Substitutions in a minibinder against a DUF4440 domain-containing protein

The starting design was a helical minibinder of 78 residues, modelled with its second helix lying across a DUF4440 domain-containing protein from Actinomycetes. Nothing was tested at the bench, so all structures and effects on binding are computed predictions.

Target: MRENDEVGQVLELERQLQRAETRRDRSRLVALLADDFVEIGASGVVWTKQSILELLGGESTADGIIEVHDLSGRILDVGVVLVQWTSRRSGRRARRSSIWRRTSDGWELVHHQGTPVVDGPPDRTG

Starting design: SELVEELRRLVAEAERKMRKLLAKVQSGKASPEDYRLLRKYDGEVVFYKDILDRPGEVDDEELRRIIEEAANLVSIPI

Structure prediction before any mutation:
């Protein structure tokens, strides 16, 4: 597998994970998340694979679309890809990092963390 | 100011409730609603604290709106 192919594959998986159809598909989430997956929330709350599955299982369309901006990736080591991007959801931005690890069947997300971007009041055009 | 002190009080209450929600998650007693509320607190508390760190960045009208939103959030039973 060429390195460019691997980064491209991982970037597509990161995008898919932000789509509502993926986030409500529990069997797909179980396949994409490493058993040792951890997410660090904005205030330092630690989310495990099980707690993320419970959270996303209750997610609704009212939560809004997650926009993916400035998505990029780089290989940190054989079978390890760092992904970085900026999210926008409901007028708020966060800079995000993810670490993906190769498996025998594809890739799994090992770590995710978002840091809110604090740059003034949210847009309030209406 | 009175508005800043009220928001500070609400943030302290939100942090207390967030710790209670975390305890429910750790003990396996959290409901689906508890997970959603914990996620909401996680995001909103950071926003409220940022305002408290820089209170002059927001006028009183906006601050009253934020206080109302925070009060509504912390009023949700857990």
């Amino acid at each position: 597998m060429r390195e460019n192919d691997e980064v491209g594959q991982v970037l597509e998986l990161e995008r898919q994970l932000q789509r509502a159809e993926t986030r409500r598909d529990r069997s797909r989430l179980v396949a994409l998340l490493a058993d040792d997956f951890v997410e660090i929330g904005a205030s330092g709350v630690v989310w495990t694979k099980q707690s993320i599955l419970e959270l996303l299982g209750g997610e609704s369309t009212a939560d809004g679309i997650i926009e993916v901006h400035d998505l990029s990736g780089r290989i940190l080591d054989v079978g390890v890809v760092l992904v970085q991007w900026t999210s926008r959801r409901s007028g708020r931005r966060a800079r995000r990092s993810s670490i993906w690890r190769r498996t025998s069947d594809g890739w799994e997300l090992v770590h995710h963390q978002g840091t809110p971007v604090v740059d003034g009041p949210p847009d309030r055009t209406g | 100011s009175e508005l800043v002190e009220e928001l500070r009080r609400l943030v302290a209450e939100a942090e207390r409730k967030m710790r209670k929600l975390l305890a429910k998650v750790q003990s396996g007693k959290a409901s689906p609603e508890d997970y959603r509320l914990l996620r909401k607190y996680d995001g909103e508390v950071v926003f409220y604290k940022d305002i408290l760190d820089r209170p002059g960045e927001v006028d009183d009208e906006e601050l009253r709106r934020i206080i109302e939103e925070a009060a509504n959030l912390v009023s949700i039973p857990i």

The binder's Tyr35, Leu38 and Arg39 covered target Val45, Trp47 and a neighboring helix. Further along, binder Asp42 and Val46 met the target loop at Ala42 and Ser43, while binder Glu44 and Phe47 reached target Arg92. Each round changed the running best, initially this design, and was judged against it.

Round 1 changed methionine 18 to lysine, leucine 38 to tyrosine and glutamate 62 to threonine. Met18 had grazed target Ser43 and Val45, Leu38 had rested on target Val45 and Trp47, and Glu62 had formed a salt bridge with target Arg124. Predicted affinity was far lower, and no reliable pose emerged. A larger, more polar ring may have fitted the hydrophobic patch poorly, though the other substitutions could have contributed.

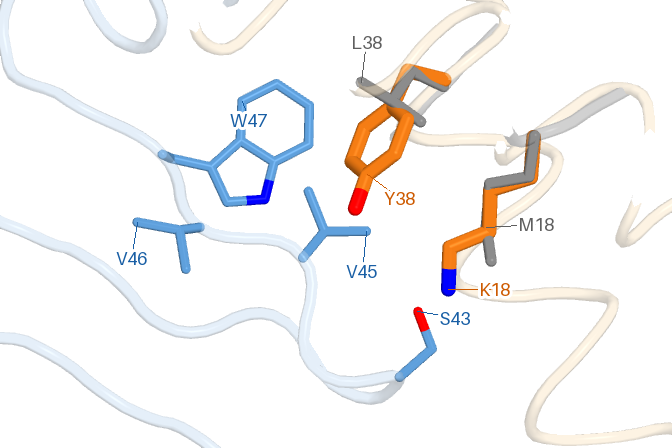
Leucine 38 to tyrosine and methionine 18 to lysine, overlaid on the earlier pose near target Ser43, Val45 and Trp47, with old side chains gray, new ones orange and target residues blue. Here and below, any dashes link polar atoms that lie close in one sampled model; the text goes by what most predictions agree on, which may be fewer bonds.

Round 2 tried arginine 36 to serine, glutamate 57 to isoleucine and arginine 65 to glutamate. Arg36 had brushed target Leu55 and Gly58, Glu57 had brushed target Pro121, and Arg65 had sat near the like-charged target Arg124. Predicted binding was essentially unchanged, and the starting design stayed. The pose shifted and none of the new residues held a consistent contact, suggesting these positions were peripheral.

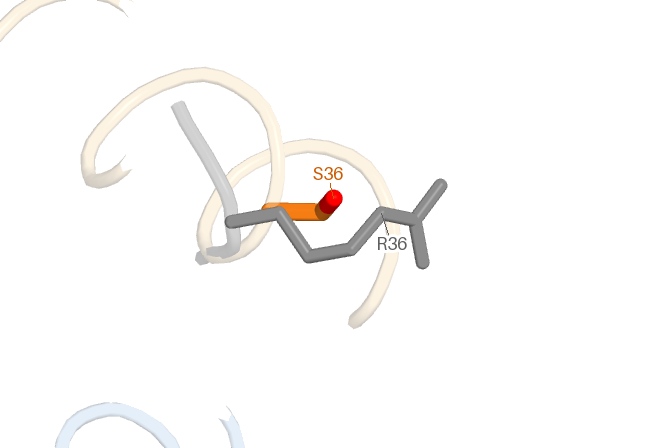
Arginine 36 to serine, with the old binder overlaid on the new pose and no target residue close enough to draw.

In round 3, the substitutions were tyrosine 35 to glutamine and arginine 39 to tyrosine. Tyr35 had lain against target Ser51, Glu54 and Leu55. Arg39 had paired with target Glu39 and covered target Trp47 and Leu55, though close to the positive target Arg23. The variant was much less likely to bind, by the model, and could not be placed confidently. Losing aromatic packing and a salt bridge together probably loosened this end of the helix.

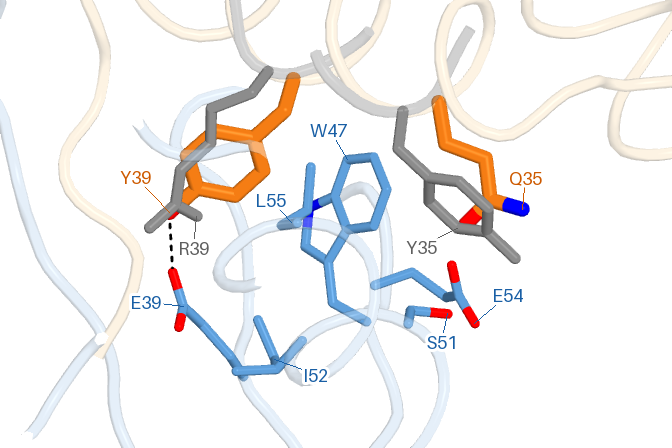
Tyrosine 35 to glutamine and arginine 39 to tyrosine, beside target Glu39, Trp47, Ser51, Glu54 and Leu55.

Round 4 combined leucine 38 to alanine, at target Val45 and Trp47, with aspartate 42 to glutamate. Asp42 had nestled against target Gly41, Ala42, Ser43 and Val45, hydrogen bonding to Ser43 and to the backbone of Ala42 and Ser43. The pair was predicted to impair binding severely. Ala38 only skimmed target Trp47, and Glu42 kept the hydrogen bonds, but neither reached target Val45. Uncovering that hydrophobic surface was a plausible cause.

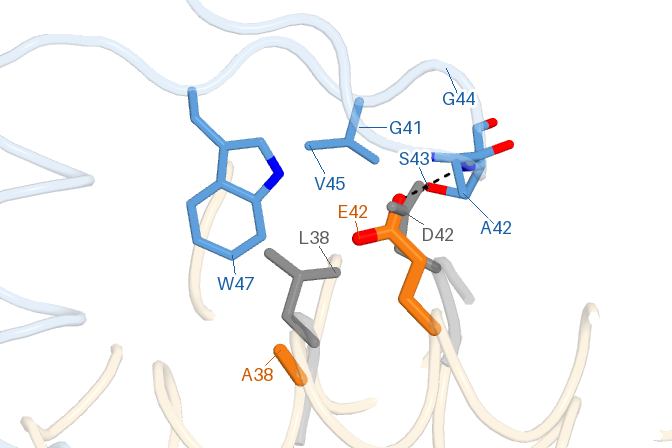
Leucine 38 to alanine and aspartate 42 to glutamate, against target Gly41 through Val45 and Trp47.

Round 5 brought leucine 38 to lysine, glutamate 44 to aspartate and phenylalanine 47 to methionine. Leu38 had covered target Val45 and Trp47, Glu44 had made a salt bridge with target Arg92, and Phe47 had leaned on that arginine. Predicted binding was sharply reduced, with no dependable pose. Putting a charge on the hydrophobic patch seemed the likeliest problem, although it was not tested alone.

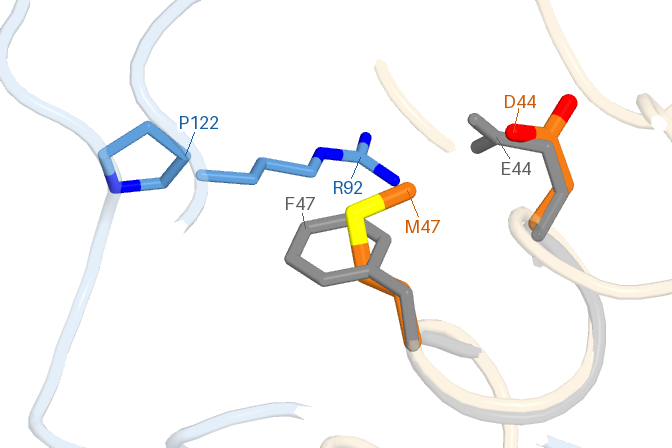
Phenylalanine 47 to methionine and glutamate 44 to aspartate, overlaid on the earlier pose near target Arg92 and Pro122.

Round 6 made aspartate 42 to glutamate, glutamate 44 to leucine and proline 77 to lysine. Asp42 had gripped the target loop and Glu44 had paired with target Arg92, while Pro77 had no lasting contact. These were expected to reduce affinity greatly. Glu42 kept its hydrogen bonds but lost packing on target Ala42 and Val45, and neither Leu44 nor Lys77 engaged the target. A looser loop fit and the missing salt bridge may both have mattered.

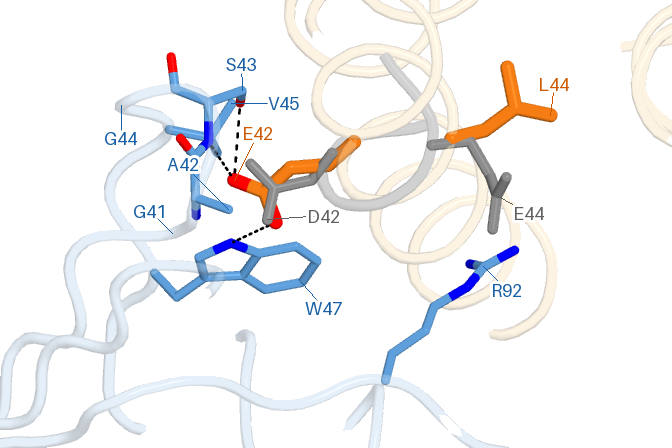
Aspartate 42 to glutamate and glutamate 44 to leucine, with target Gly41 through Val45, Trp47 and Arg92.

Round 7 paired glycine 43 to aspartate with aspartate 50 to methionine. Gly43 had just reached target Arg92, and Asp50 had rested on target Val118. Predicted affinity was higher, and both substitutions entered the running best. Met50 spread over target Pro116, Val117 and Val118, while Asp43 grazed target Ala42. A long nonpolar chain probably suited that surface better than a short acid, although Asp43 might also have helped by replacing a flexible glycine within the helix.

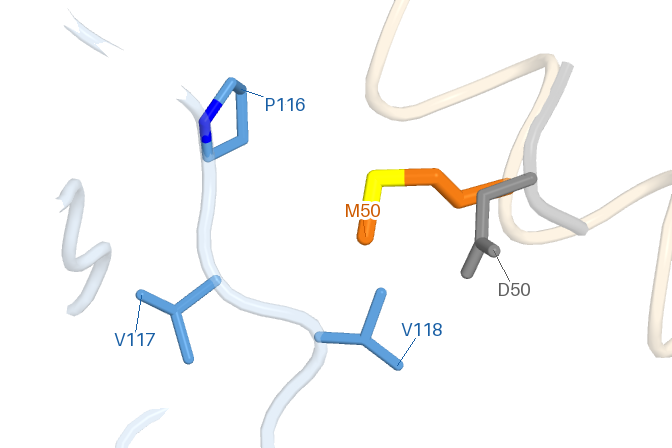
Aspartate 50 to methionine, next to target Pro116, Val117 and Val118.

Round 8 introduced leucine 38 to tyrosine, aspartate 42 to tyrosine and valine 46 to arginine. Leu38 had sat on target Val45 and Trp47, Asp42 had hydrogen bonded to the loop, and Val46 had touched target Ala42, Ser43 and Pro116. Predicted affinity was much lower, and the model settled on no trustworthy pose. Three larger side chains may have crowded the closely fitting center of the interface.

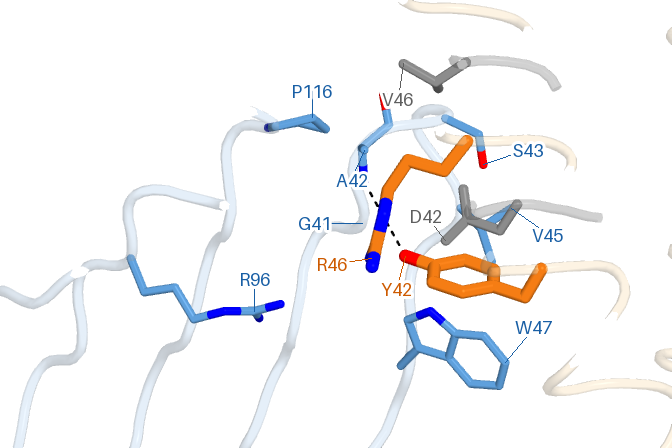
Aspartate 42 to tyrosine and valine 46 to arginine, around target Ala42, Ser43, Trp47, Arg96 and Pro116.

For round 9, glutamate 44 to tyrosine altered the salt-bridge partner of target Arg92, and valine 46 to isoleucine altered the residue on target Ala42, Ser43 and Pro116. The result was less likely to bind, by the model. Ile46 kept the same partners, whereas Tyr44 merely lay against the arginine. Losing the charge pair was the more visible explanation, though isoleucine's extra bulk could not be excluded.

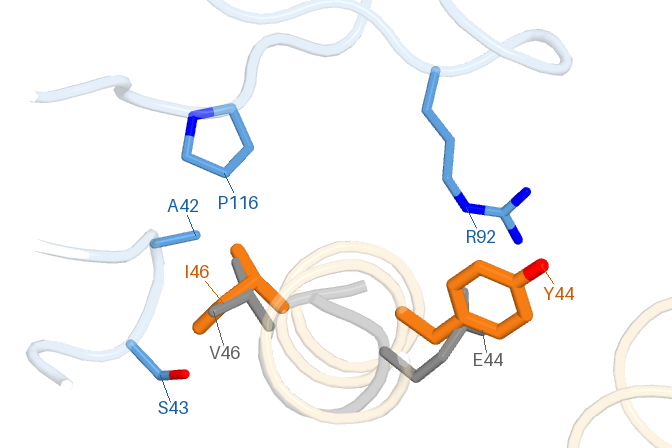
Glutamate 44 to tyrosine and valine 46 to isoleucine, near target Ala42, Ser43, Arg92 and Pro116.

Round 10 tested leucine 38 to arginine and phenylalanine 47 to methionine, whose old side chains had touched target Val45 and Trp47, and target Arg92, respectively. Predicted binding was heavily reduced. Met47 still met the arginine, but Arg38 retained only target Trp47. Binder Asp42 also slipped off target Gly41 and Val45, and binder Arg39 came near the like-charged target Arg96. The long, charged residue at 38 may have unseated its neighbors.

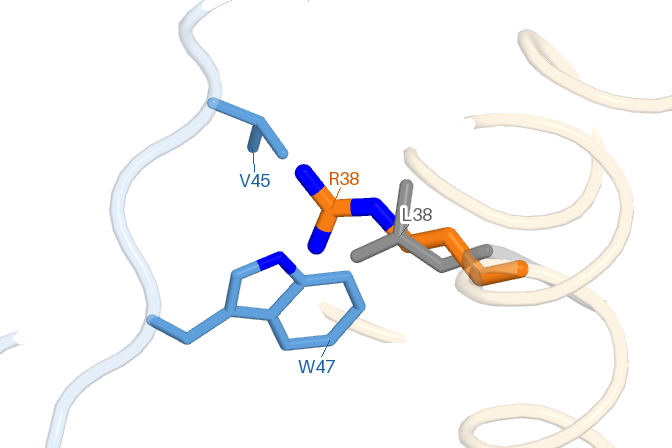
Leucine 38 to arginine, beside target Val45 and Trp47.

Round 11 comprised aspartate 42 to asparagine, isoleucine 51 to glutamate and valine 58 to isoleucine. Only Asp42, at the target loop, had made regular contact. The combination was predicted to impair binding drastically and gave no convincing pose. Asparagine is similar in size but neutral, so the loop's backbone NH groups may need a carboxylate. The other substitutions could also have disturbed the binder's fold.

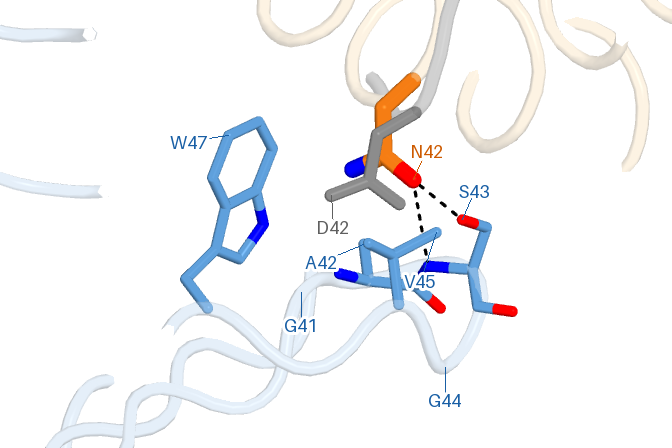
Aspartate 42 to asparagine, at target Gly41 through Val45 and Trp47.

In round 12 came methionine 18 to histidine, aspartate 42 to phenylalanine and glutamate 62 to threonine. Met18 had skimmed target Ser43, Asp42 had held the loop, and Glu62 no longer had a steady partner. Predicted affinity was again far lower, and the placement was uncertain. Phenylalanine's ring cannot replace aspartate's hydrogen bonds, which probably accounted for much of the loss.

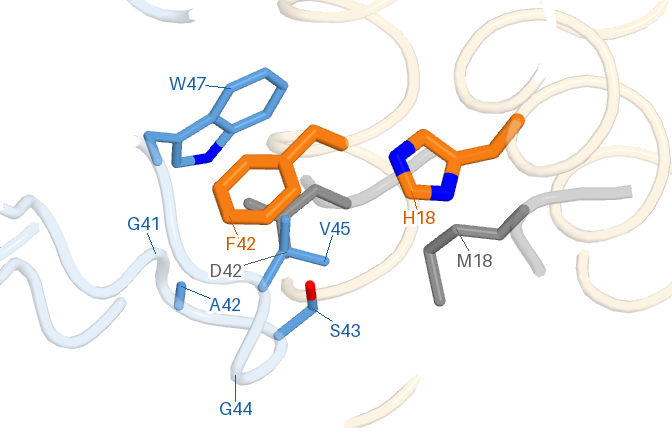
Aspartate 42 to phenylalanine and methionine 18 to histidine, near target Gly41 through Val45 and Trp47.

Round 13 applied glutamate 44 to aspartate and phenylalanine 47 to tyrosine, at the salt bridge and ring contact with target Arg92. Predicted binding was about the same, so the running best stood. Asp44 kept the bridge and Tyr47 kept the packing, suggesting that this area tolerated small changes that preserved the chemistry.

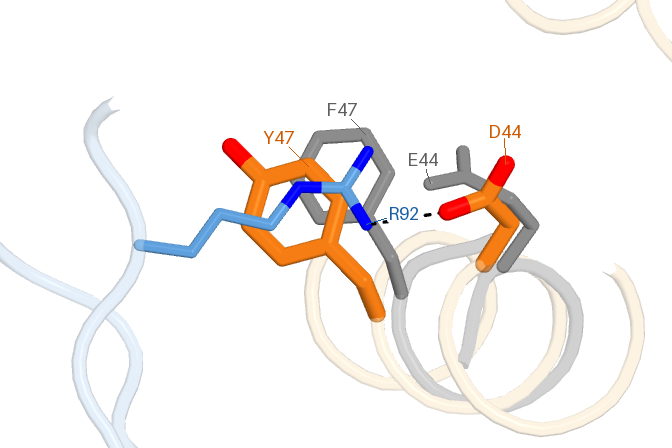
Glutamate 44 to aspartate and phenylalanine 47 to tyrosine, beside target Arg92.

Round 14 joined leucine 22 to isoleucine, valine 45 to isoleucine and phenylalanine 47 to glutamate. Leu22 had touched target Val45, binder Val45 had no consistent contact, and Phe47 had lain on target Arg92. The set was expected to enhance affinity and was carried forward. Glu47 took over the salt bridge to target Arg92 from Glu44, and binder Asp42 gained a hydrogen bond to target Trp47. Ile22 and Ile45 only grazed target Val45 and Ser43, respectively. Better seating of Asp42 may have helped, but no substitution could be credited individually.

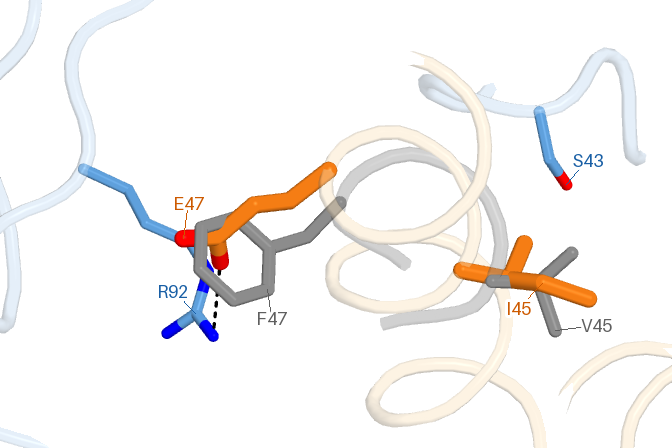
Phenylalanine 47 to glutamate and valine 45 to isoleucine, with target Ser43 and Arg92.

Round 15 changed methionine 50 to arginine, glutamate 57 to glutamine and glutamate 69 to aspartate. Met50 had by then rested only on target Val118, Glu57 had been free, and Glu69 had paired with target Arg92. Predicted binding was improved, making this the running best. Arg50 still lay on target Val118, presumably through its aliphatic stem, while Gln57 and Asp69 had no stable partners. The contacts did not explain the gain.

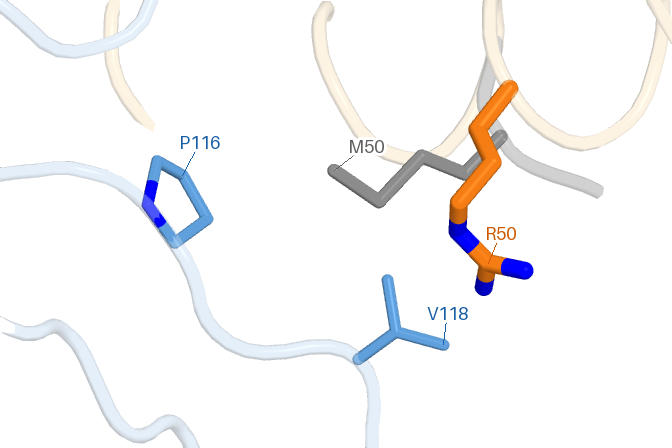
Methionine 50 to arginine, near target Pro116 and Val118.

Round 16 tried aspartate 42 to glutamate and glutamate 62 to tyrosine. Asp42 had hydrogen bonded to target Ala42, Ser43 and Trp47, and Glu62 had lacked a firm contact. This variant was far less likely to bind, by the model. Tyr62 reached target Pro122, but Glu42 lost the bond to target Ala42 and the packing on target Val45, and binder Val46 left the loop. Despite some new packing elsewhere, the extra methylene probably pushed this stretch out of position.

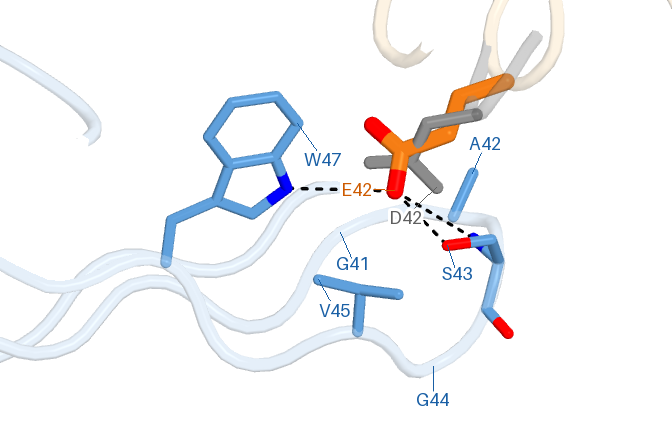
Aspartate 42 to glutamate, against target Gly41 through Val45 and Trp47.

The best design overall came from round 15 and carried the substitutions of rounds 7, 14 and 15. Its predicted affinity was far higher than the start's, and its interface was modelled with confidence.

Final design: SELVEELRRLVAEAERKMRKLIAKVQSGKASPEDYRLLRKYDDEIVEYKRILDRPGQVDDEELRRIIEDAANLVSIPI

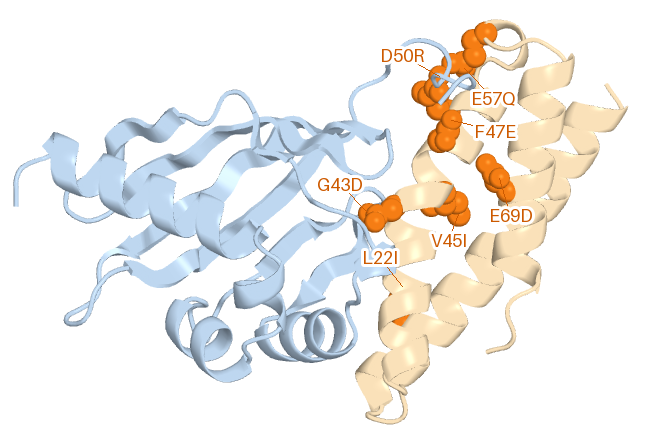
The final complex, with the target pale blue, the binder pale orange and side chains that differ from the start as orange spheres.

The predictions favored a helix centered on Asp42, whose short carboxylate fitted the target's Ala42 and Ser43 loop and reached target Trp47, with Leu38 covering target Val45 and Trp47. Every variant altering either position was much worse in the model, though always alongside other substitutions. They also favored retaining aromatic Tyr35 against the target helix, positive Arg39 at target Glu39, compact Val46 beside the loop, and a long side chain at 50 on target Val118. An acid near target Arg92 appeared useful along the way, but that pairing was not among the final design's steady contacts. The changes to avoid, on these predictions, were a charged, aromatic or very small residue at 38, and a longer or neutral one at 42.